# Side-chain swaps in a minibinder against bacterial dUTP diphosphatase

The target was a bacterial dUTP diphosphatase, the enzyme that hydrolyzes dUTP to dUMP. Its binding site comprised a largely hydrophobic stretch of strands, the neighboring loops and a short helical segment.

Target sequence: MSIARFTHVSQAQYAEAMAGREGFLPIAEIPMPKRATTGSAGYDFVSPLEVTIPAGETALIPTGIRAEMEQGWVLLLFPRSSFGFKYSLRLANTVGVIDSDYAFAKNEGHIMVKLRNPLSEPVTIGKGERFCQGVFLPYGTAEEDEVTAGRVGGFGSTDR

The starting binder had 64 residues and two helices: SAERRRRRRRWRKAFEGFEKLLEDFIKGVKENAEKMGPELAKEIIEEYEALLEAAKKAAKIMLS

All structures here, and all gains, losses and ties, were computed rather than measured. Each step applied swaps to the binder and compared the result with the best design so far.

## Step 1: R10N/M62H

On the binder's first helix, R10 lay against target I3 and formed a salt bridge with target E70. On the second, M62 rested on target P138 and Y139. The predicted call on R10N/M62H was worse, and the starting design stayed.

The variant could not be placed reliably on the target. Asparagine cannot keep a salt bridge, and histidine is more polar and less pliable than methionine, so either swap could have been responsible.

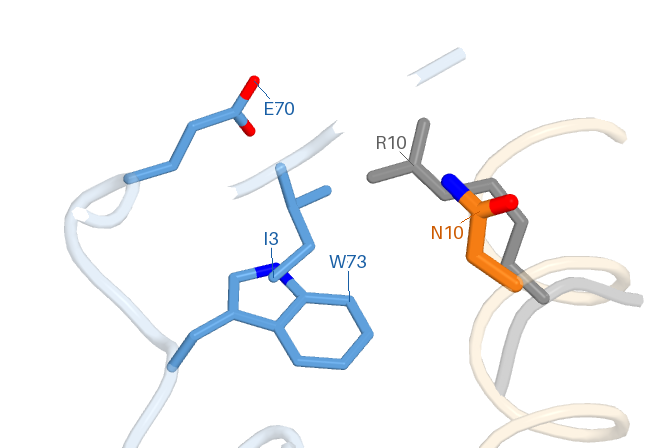
R10N near target I3, E70 and W73, with the old side chain in gray, the new one in orange and target residues in blue. Dashes in these pictures mark polar contacts in a single prediction; the text follows the consensus of the predictions, so the two can differ.

## Step 2: W11I/F18Q/L40S/I44Y

Binder W11 touched target W73 and P138, while F18 covered target L76, F78, V135 and L137. L40 met target P118, and I44 met target R90. Together, these swaps within the binding region were predicted to disfavor binding and were dropped.

No dependable binding mode emerged. Putting polar glutamine on a greasy patch was a plausible cause, though the other swaps also disturbed nonpolar contacts.

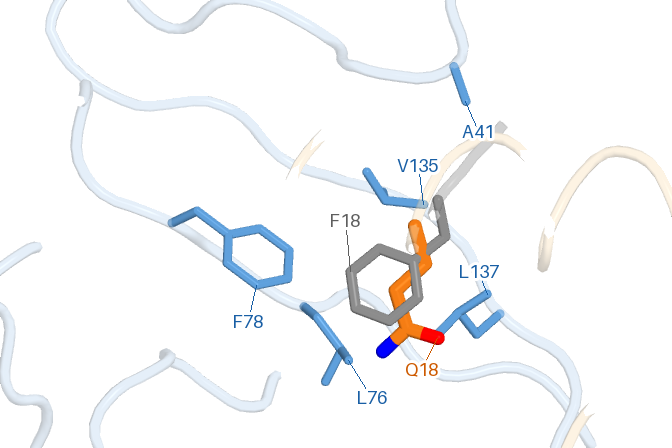
F18Q beside target L76, F78, V135 and L137.

## Step 3: M36L

Binder M36 leaned on Y87 and S88 in the target's short helix. The model suggested that M36L left affinity about where it was, and methionine stayed.

Leucine kept S88 but lost Y87, so that contact apparently contributed little here.

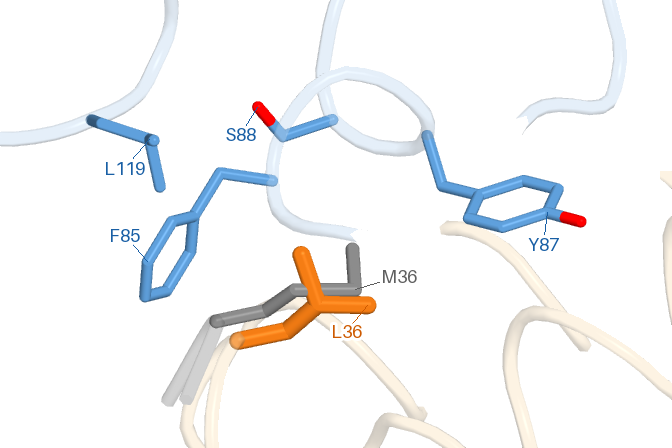
M36L beside target F85, Y87 and S88.

## Step 4: R10S/E43K

Binder R10 held target I3 and E70, whereas E43 only grazed target R90. R10S/E43K probably impaired binding, going by the prediction, and was discarded.

Again the binder's placement was uncertain. As in step 1, the E70 salt bridge was no longer possible, but lysine also brought a like charge near target R90, so the cause remained ambiguous.

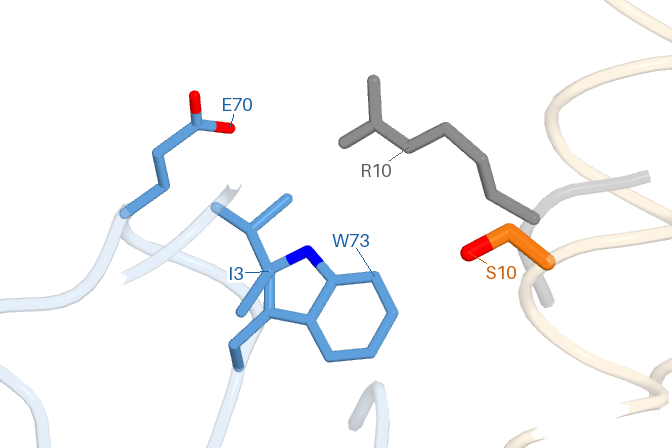
R10S near target I3, E70 and W73.

## Step 5: K35V

Binder K35, late in the first helix, just brushed target F85. The K35V variant's predicted affinity increased, making it the best design so far.

Valine settled against target G84 and F85. Binder F25 also gained target P79, and binder N32 hydrogen-bonded to the G84 backbone. A compact nonpolar group likely suited this aromatic edge better than a flexible, charged one.

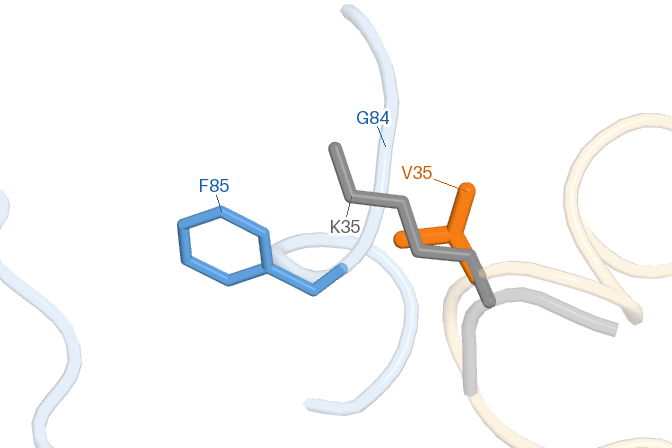
K35V beside target G84 and F85.

## Step 6: M36L/E53A

Binder M36 touched target Y87 and S88, and E53, on the second helix, had no lasting target contact. The computed call on M36L/E53A was worse, so neither was kept.

Leucine held only S88, and alanine made no steady contact. Binder V35 lost target G84, F25 traded target Y87 for S81, and L22 gained target F78. Since M36L had been neutral earlier, the cost could have come from E53A or from having leucine next to the new valine.

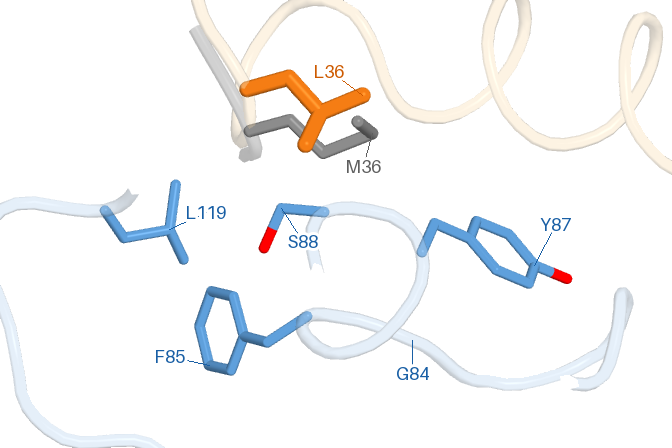
M36L beside target G84, F85, Y87 and S88.

## Step 7: L40N

Binder L40, early in the second helix, sat against target S88 and P118. L40N, within the binding region, was predicted to disfavor binding, and leucine stayed.

Asparagine merely skimmed target L119, and binder N32 lost its hydrogen bond to target G84. A new salt bridge from binder E43 to target R90 did not compensate. The proline ring probably favored a nonpolar neighbor.

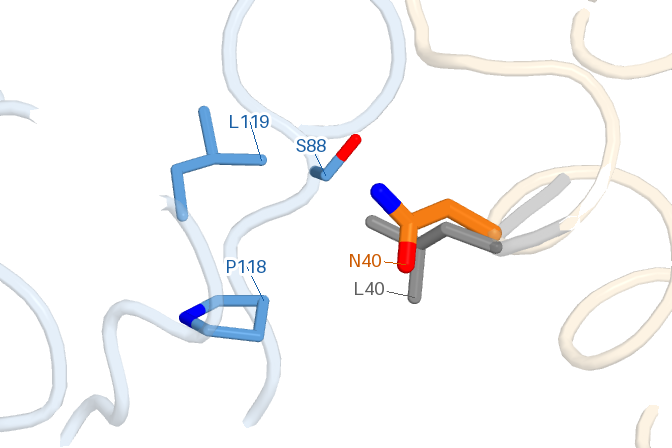
L40N near target S88, P118 and L119.

## Step 8: L21F/L22M/F25L/I45V

Midway along the first helix, binder L21 touched target F78 and Q133, L22 grazed F78, and F25 lay on target P79 and Y87. I45 had no steady target contact. The model suggested that L21F/L22M/F25L/I45V left affinity higher than before, and the whole set was carried forward.

F21 spread across target G42, F78, Q133 and V135. M22 engaged F78, L25 met F78 and S81, and V45 stayed clear. Better enclosure of the target's F78 ring may have outweighed lost contacts with target G84 and Y87, though no single swap could be credited.

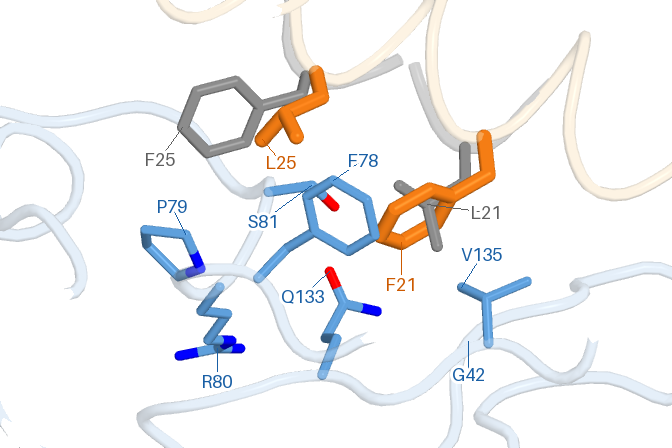
L21F and F25L around target G42, F78, S81, Q133 and V135.

## Step 9: A58Q

Binder A58, late in the second helix, made glancing contact with target V152. According to the prediction, A58Q probably improved binding, and it joined the best design so far.

Glutamine only brushed target Y139 and G140. Such faint contacts did not explain the gain.

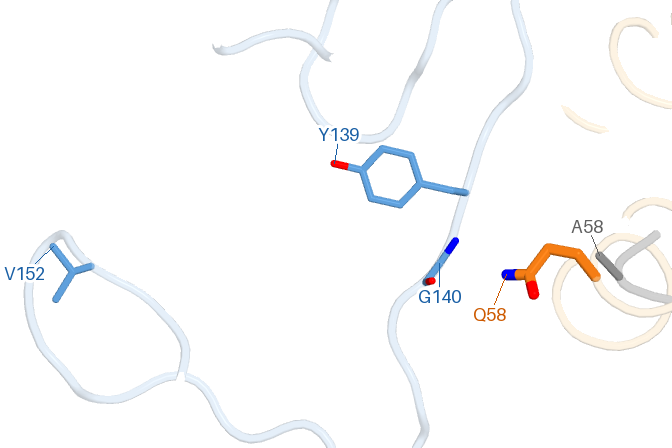
A58Q near target Y139, G140 and V152.

## Step 10: V29T/E34P

On the first helix, binder V29 touched target F85, while E34 had no persistent partner on the target. The V29T/E34P variant's computed affinity increased, and both swaps were kept.

Neither new residue made steady contact. Instead, binder N32 gained target F83 and hydrogen bonds to the target's G84 backbone and S88. Proline restricts the backbone and may have repositioned this end of the helix, but its effect was not separated from threonine's.

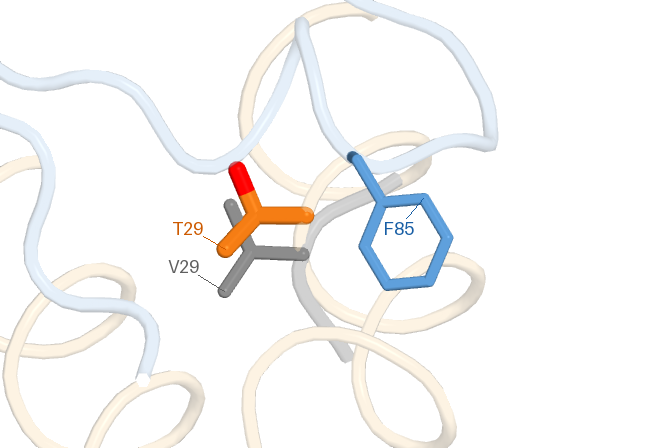
V29T near target F85.

## Step 11: F21G

Binder F21 covered target G42, F78, Q133 and V135. The predicted call on F21G was far worse, so phenylalanine stayed.

Glycine lost all of that, and new contacts from the binder's second helix to target T94 and V95 did not make up for it. Removing the ring likely left a gap in the interface, and glycine also tends to weaken helices.

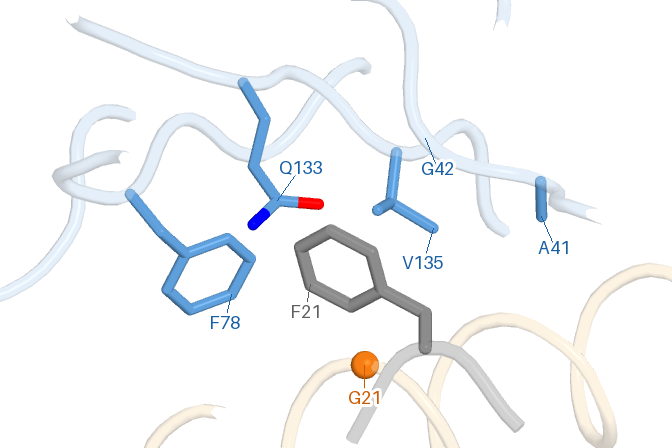
F21G near target G42, F78, Q133 and V135.

## Step 12: L25K/E53A

Binder L25 rested on target F78 and S81, and E53 had no stable target contact. Taken together, L25K within the binding region and E53A had a roughly neutral predicted influence on binding, and neither was adopted.

Lysine kept F78 and hydrogen-bonded to target S81, Q133 and the P79 backbone, while its own backbone bonded to target Y87. Alanine stayed out of contact. The new bonds may only have repaid the cost of stripping water from a charged group.

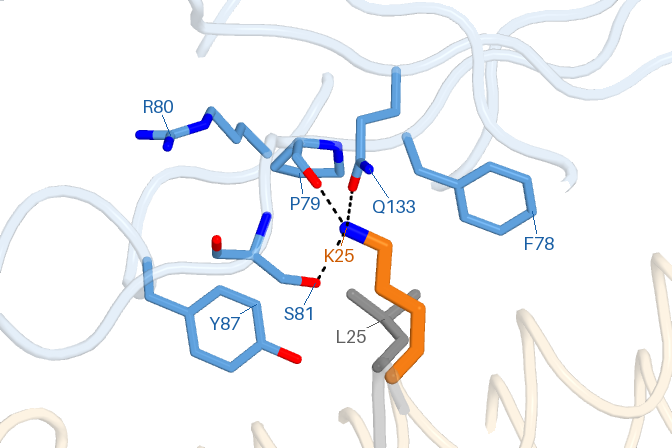
L25K among target F78, P79, S81, Y87 and Q133.

## Step 13: F18I/M36L

Binder F18 spanned target L76, F78, V135 and L137, and M36 touched target S88. The model suggested that F18I/M36L left affinity much lower than before, and the pair was rejected.

Isoleucine retained only V135 and L137, while leucine kept S88. Binder N32 and V35 also lost target F83. The shorter reach at position 18 was the likelier culprit, although M36L had also been in the losing pair of step 6.

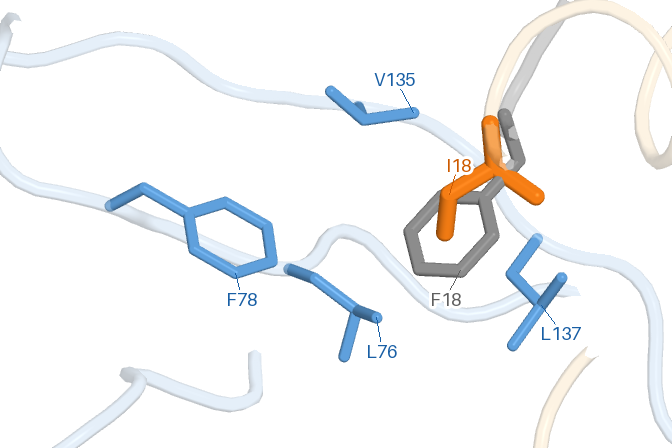
F18I beside target L76, F78, V135 and L137.

## Step 14: L25I

Binder L25 contacted target F78 and S81. L25I probably made no difference to modelled binding, and leucine remained.

Isoleucine held F78 but let go of S81, suggesting that the S81 contact was dispensable.

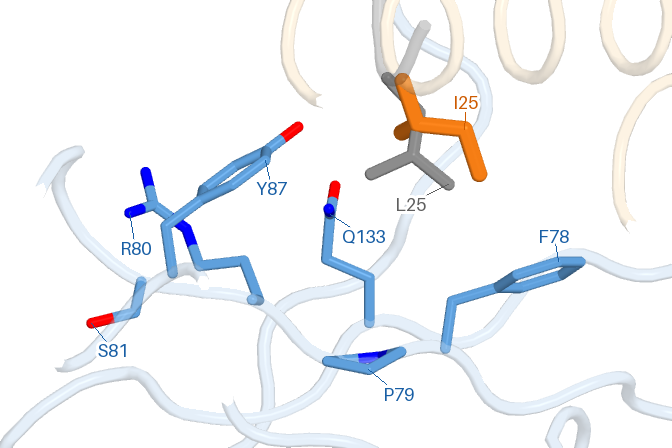
L25I near target F78 and S81.

## Step 15: F15D

Binder F15, on the first helix, lay over target L137 and P138. The F15D variant's predicted affinity decreased sharply, and the swap was discarded.

Aspartate hardly reached either residue. A short, charged side chain was presumably unable to cover this nonpolar surface and costly to hold beside it.

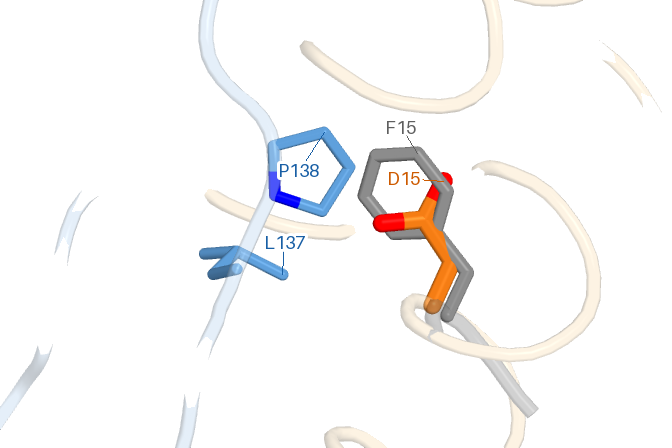
F15D near target L137 and P138.

## Step 16: R10E/A14S/F18M/M36A

Binder R10 engaged target I3 and E70, and A14 nestled against target W73 and P138. F18 covered target L76, F78, V135 and L137, and M36 met target S88. The computed call on R10E/A14S/F18M/M36A was far worse, and none was kept.

Glutamate touched W73 but lost the salt bridge. Serine kept W73, lost P138 and hydrogen-bonded to the target's F136 backbone. M18 lost L76, and A36 only grazed target S88 and L119. Charge reversal near E70 and thinner nonpolar coverage could both have contributed.

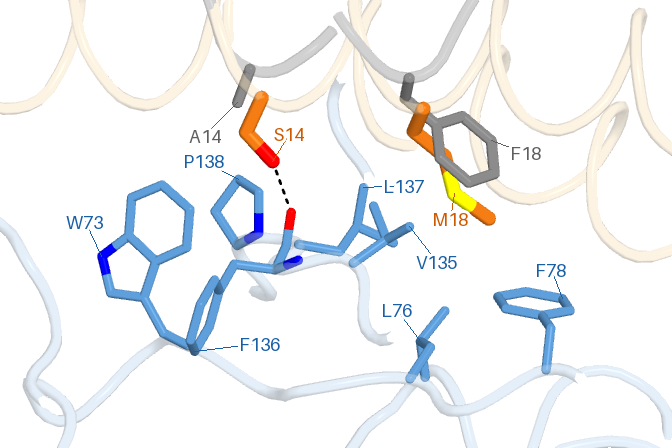
F18M and A14S near target W73, L76, F78, F136 and P138.

## Step 17: L25F

Binder L25 sat against target F78 and S81. L25F, restoring the starting residue within the binding region, was predicted to disfavor binding, so leucine stayed.

The ring touched target P79 and S81 but missed F78, and binder N32 and V35 lost target F83. Leucine, isoleucine and lysine had all reached F78, so phenylalanine may have been too bulky to do so alongside binder F21.

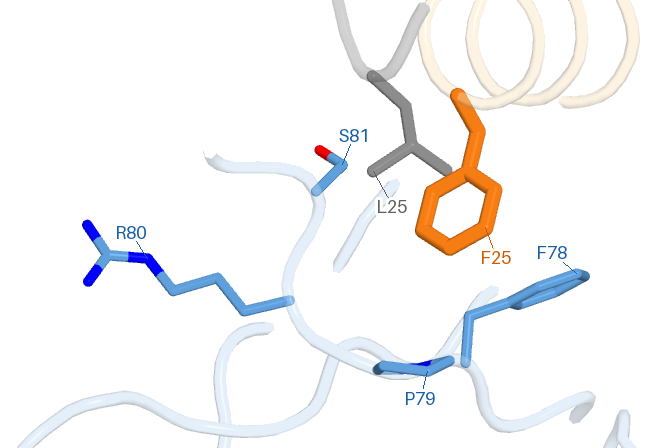
L25F near target F78, P79 and S81.

## Step 18: F21W/I44M

Binder F21 touched target G42, F78, Q133 and V135, and I44 lay along target R90. The model suggested that F21W/I44M left affinity far lower than before, and both were dropped.

Tryptophan exchanged G42 for target A41, while methionine kept R90. Farther along, binder N32 and V35 lost target F83, and V35 lost G84. The larger ring may have shifted the helix, though I44M could not be ruled out.

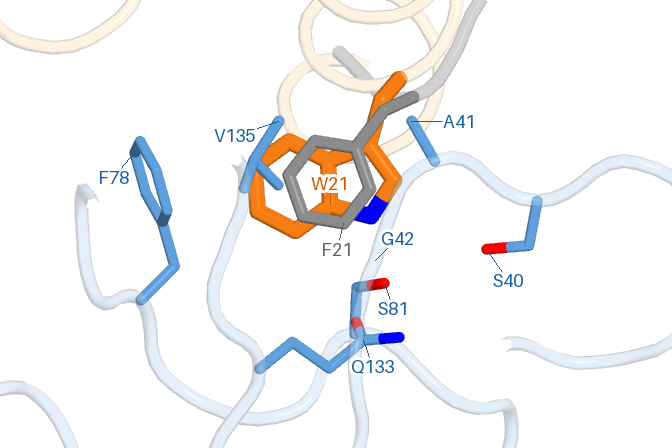
F21W among target A41, G42, F78, Q133 and V135.

## Step 19: R10E/L40Q/Q58L/M62R

Binder R10 held target I3 and E70, and L40 met target P118. Q58 brushed target Y139 and G140, and M62 rested on target P138 and Y139. By the prediction, R10E/L40Q/Q58L/M62R probably impaired binding severely, and the set was rejected.

Glutamate lost the salt bridge and only skimmed target I3 and W73. Q40 kept P118, L58 had no steady contact, and R62 just grazed G140. Repulsion from E70 and the loss of methionine's nonpolar contacts were plausible causes, but neither was isolated.

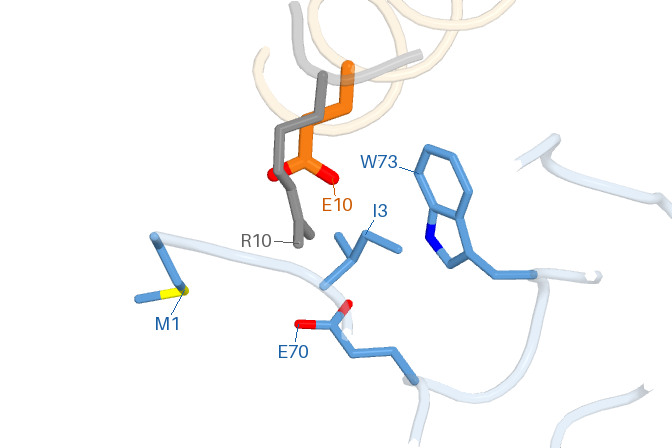
R10E near target I3, E70 and W73.

## The overall best design

The best design came from step 10 and carried L21F/L22M/F25L/V29T/E34P/K35V/I45V/A58Q. It was predicted to bind far better than the start, with a confidently modelled interface.

Final sequence: SAERRRRRRRWRKAFEGFEKFMEDLIKGTKENAPVMGPELAKEIVEEYEALLEAAKKQAKIMLS

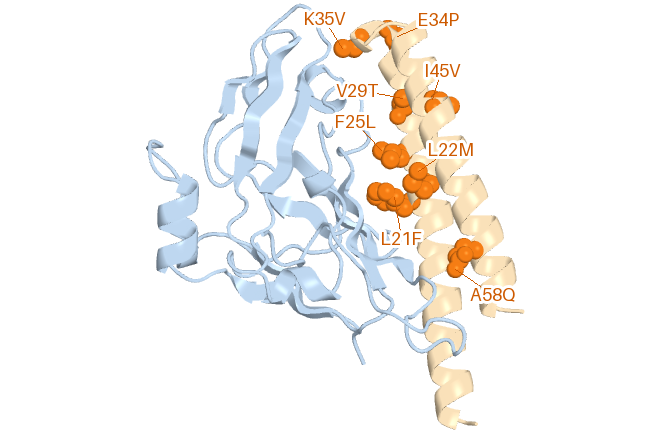
The final complex, with the target in pale blue, the binder in pale orange and side chains that differ from the start as orange spheres.

## What this target wants from a binder

The predictions favored a hydrophobic face on the binder's first helix, with F15 over target L137 and P138 and with F18 and F21 around target F78 and V135. Single swaps supported F15 and F21, whereas F18 was only changed in combination. Binder position 25 did best with a nonaromatic side chain that reached target F78.

At the target's F83–S88 segment, the predictions favored valine at binder position 35, and the best design had N32 hydrogen-bonding there after the T29/P34 pair came in. On the second helix, they favored leucine at 40 beside target P118 and, for unclear reasons, glutamine at 58. Binder R10, paired with target E70, and M62, against target P138 and Y139, looked worth keeping: every variant that replaced them fared worse, though always with other swaps present.

The predictions argued against a charge at binder position 15, a short polar residue at 40, phenylalanine at 25, and shrinking the phenylalanines at 18 and 21. Tryptophan at 21 was also suspect, and extra hydrogen bonds or salt bridges did not by themselves ensure better predicted binding.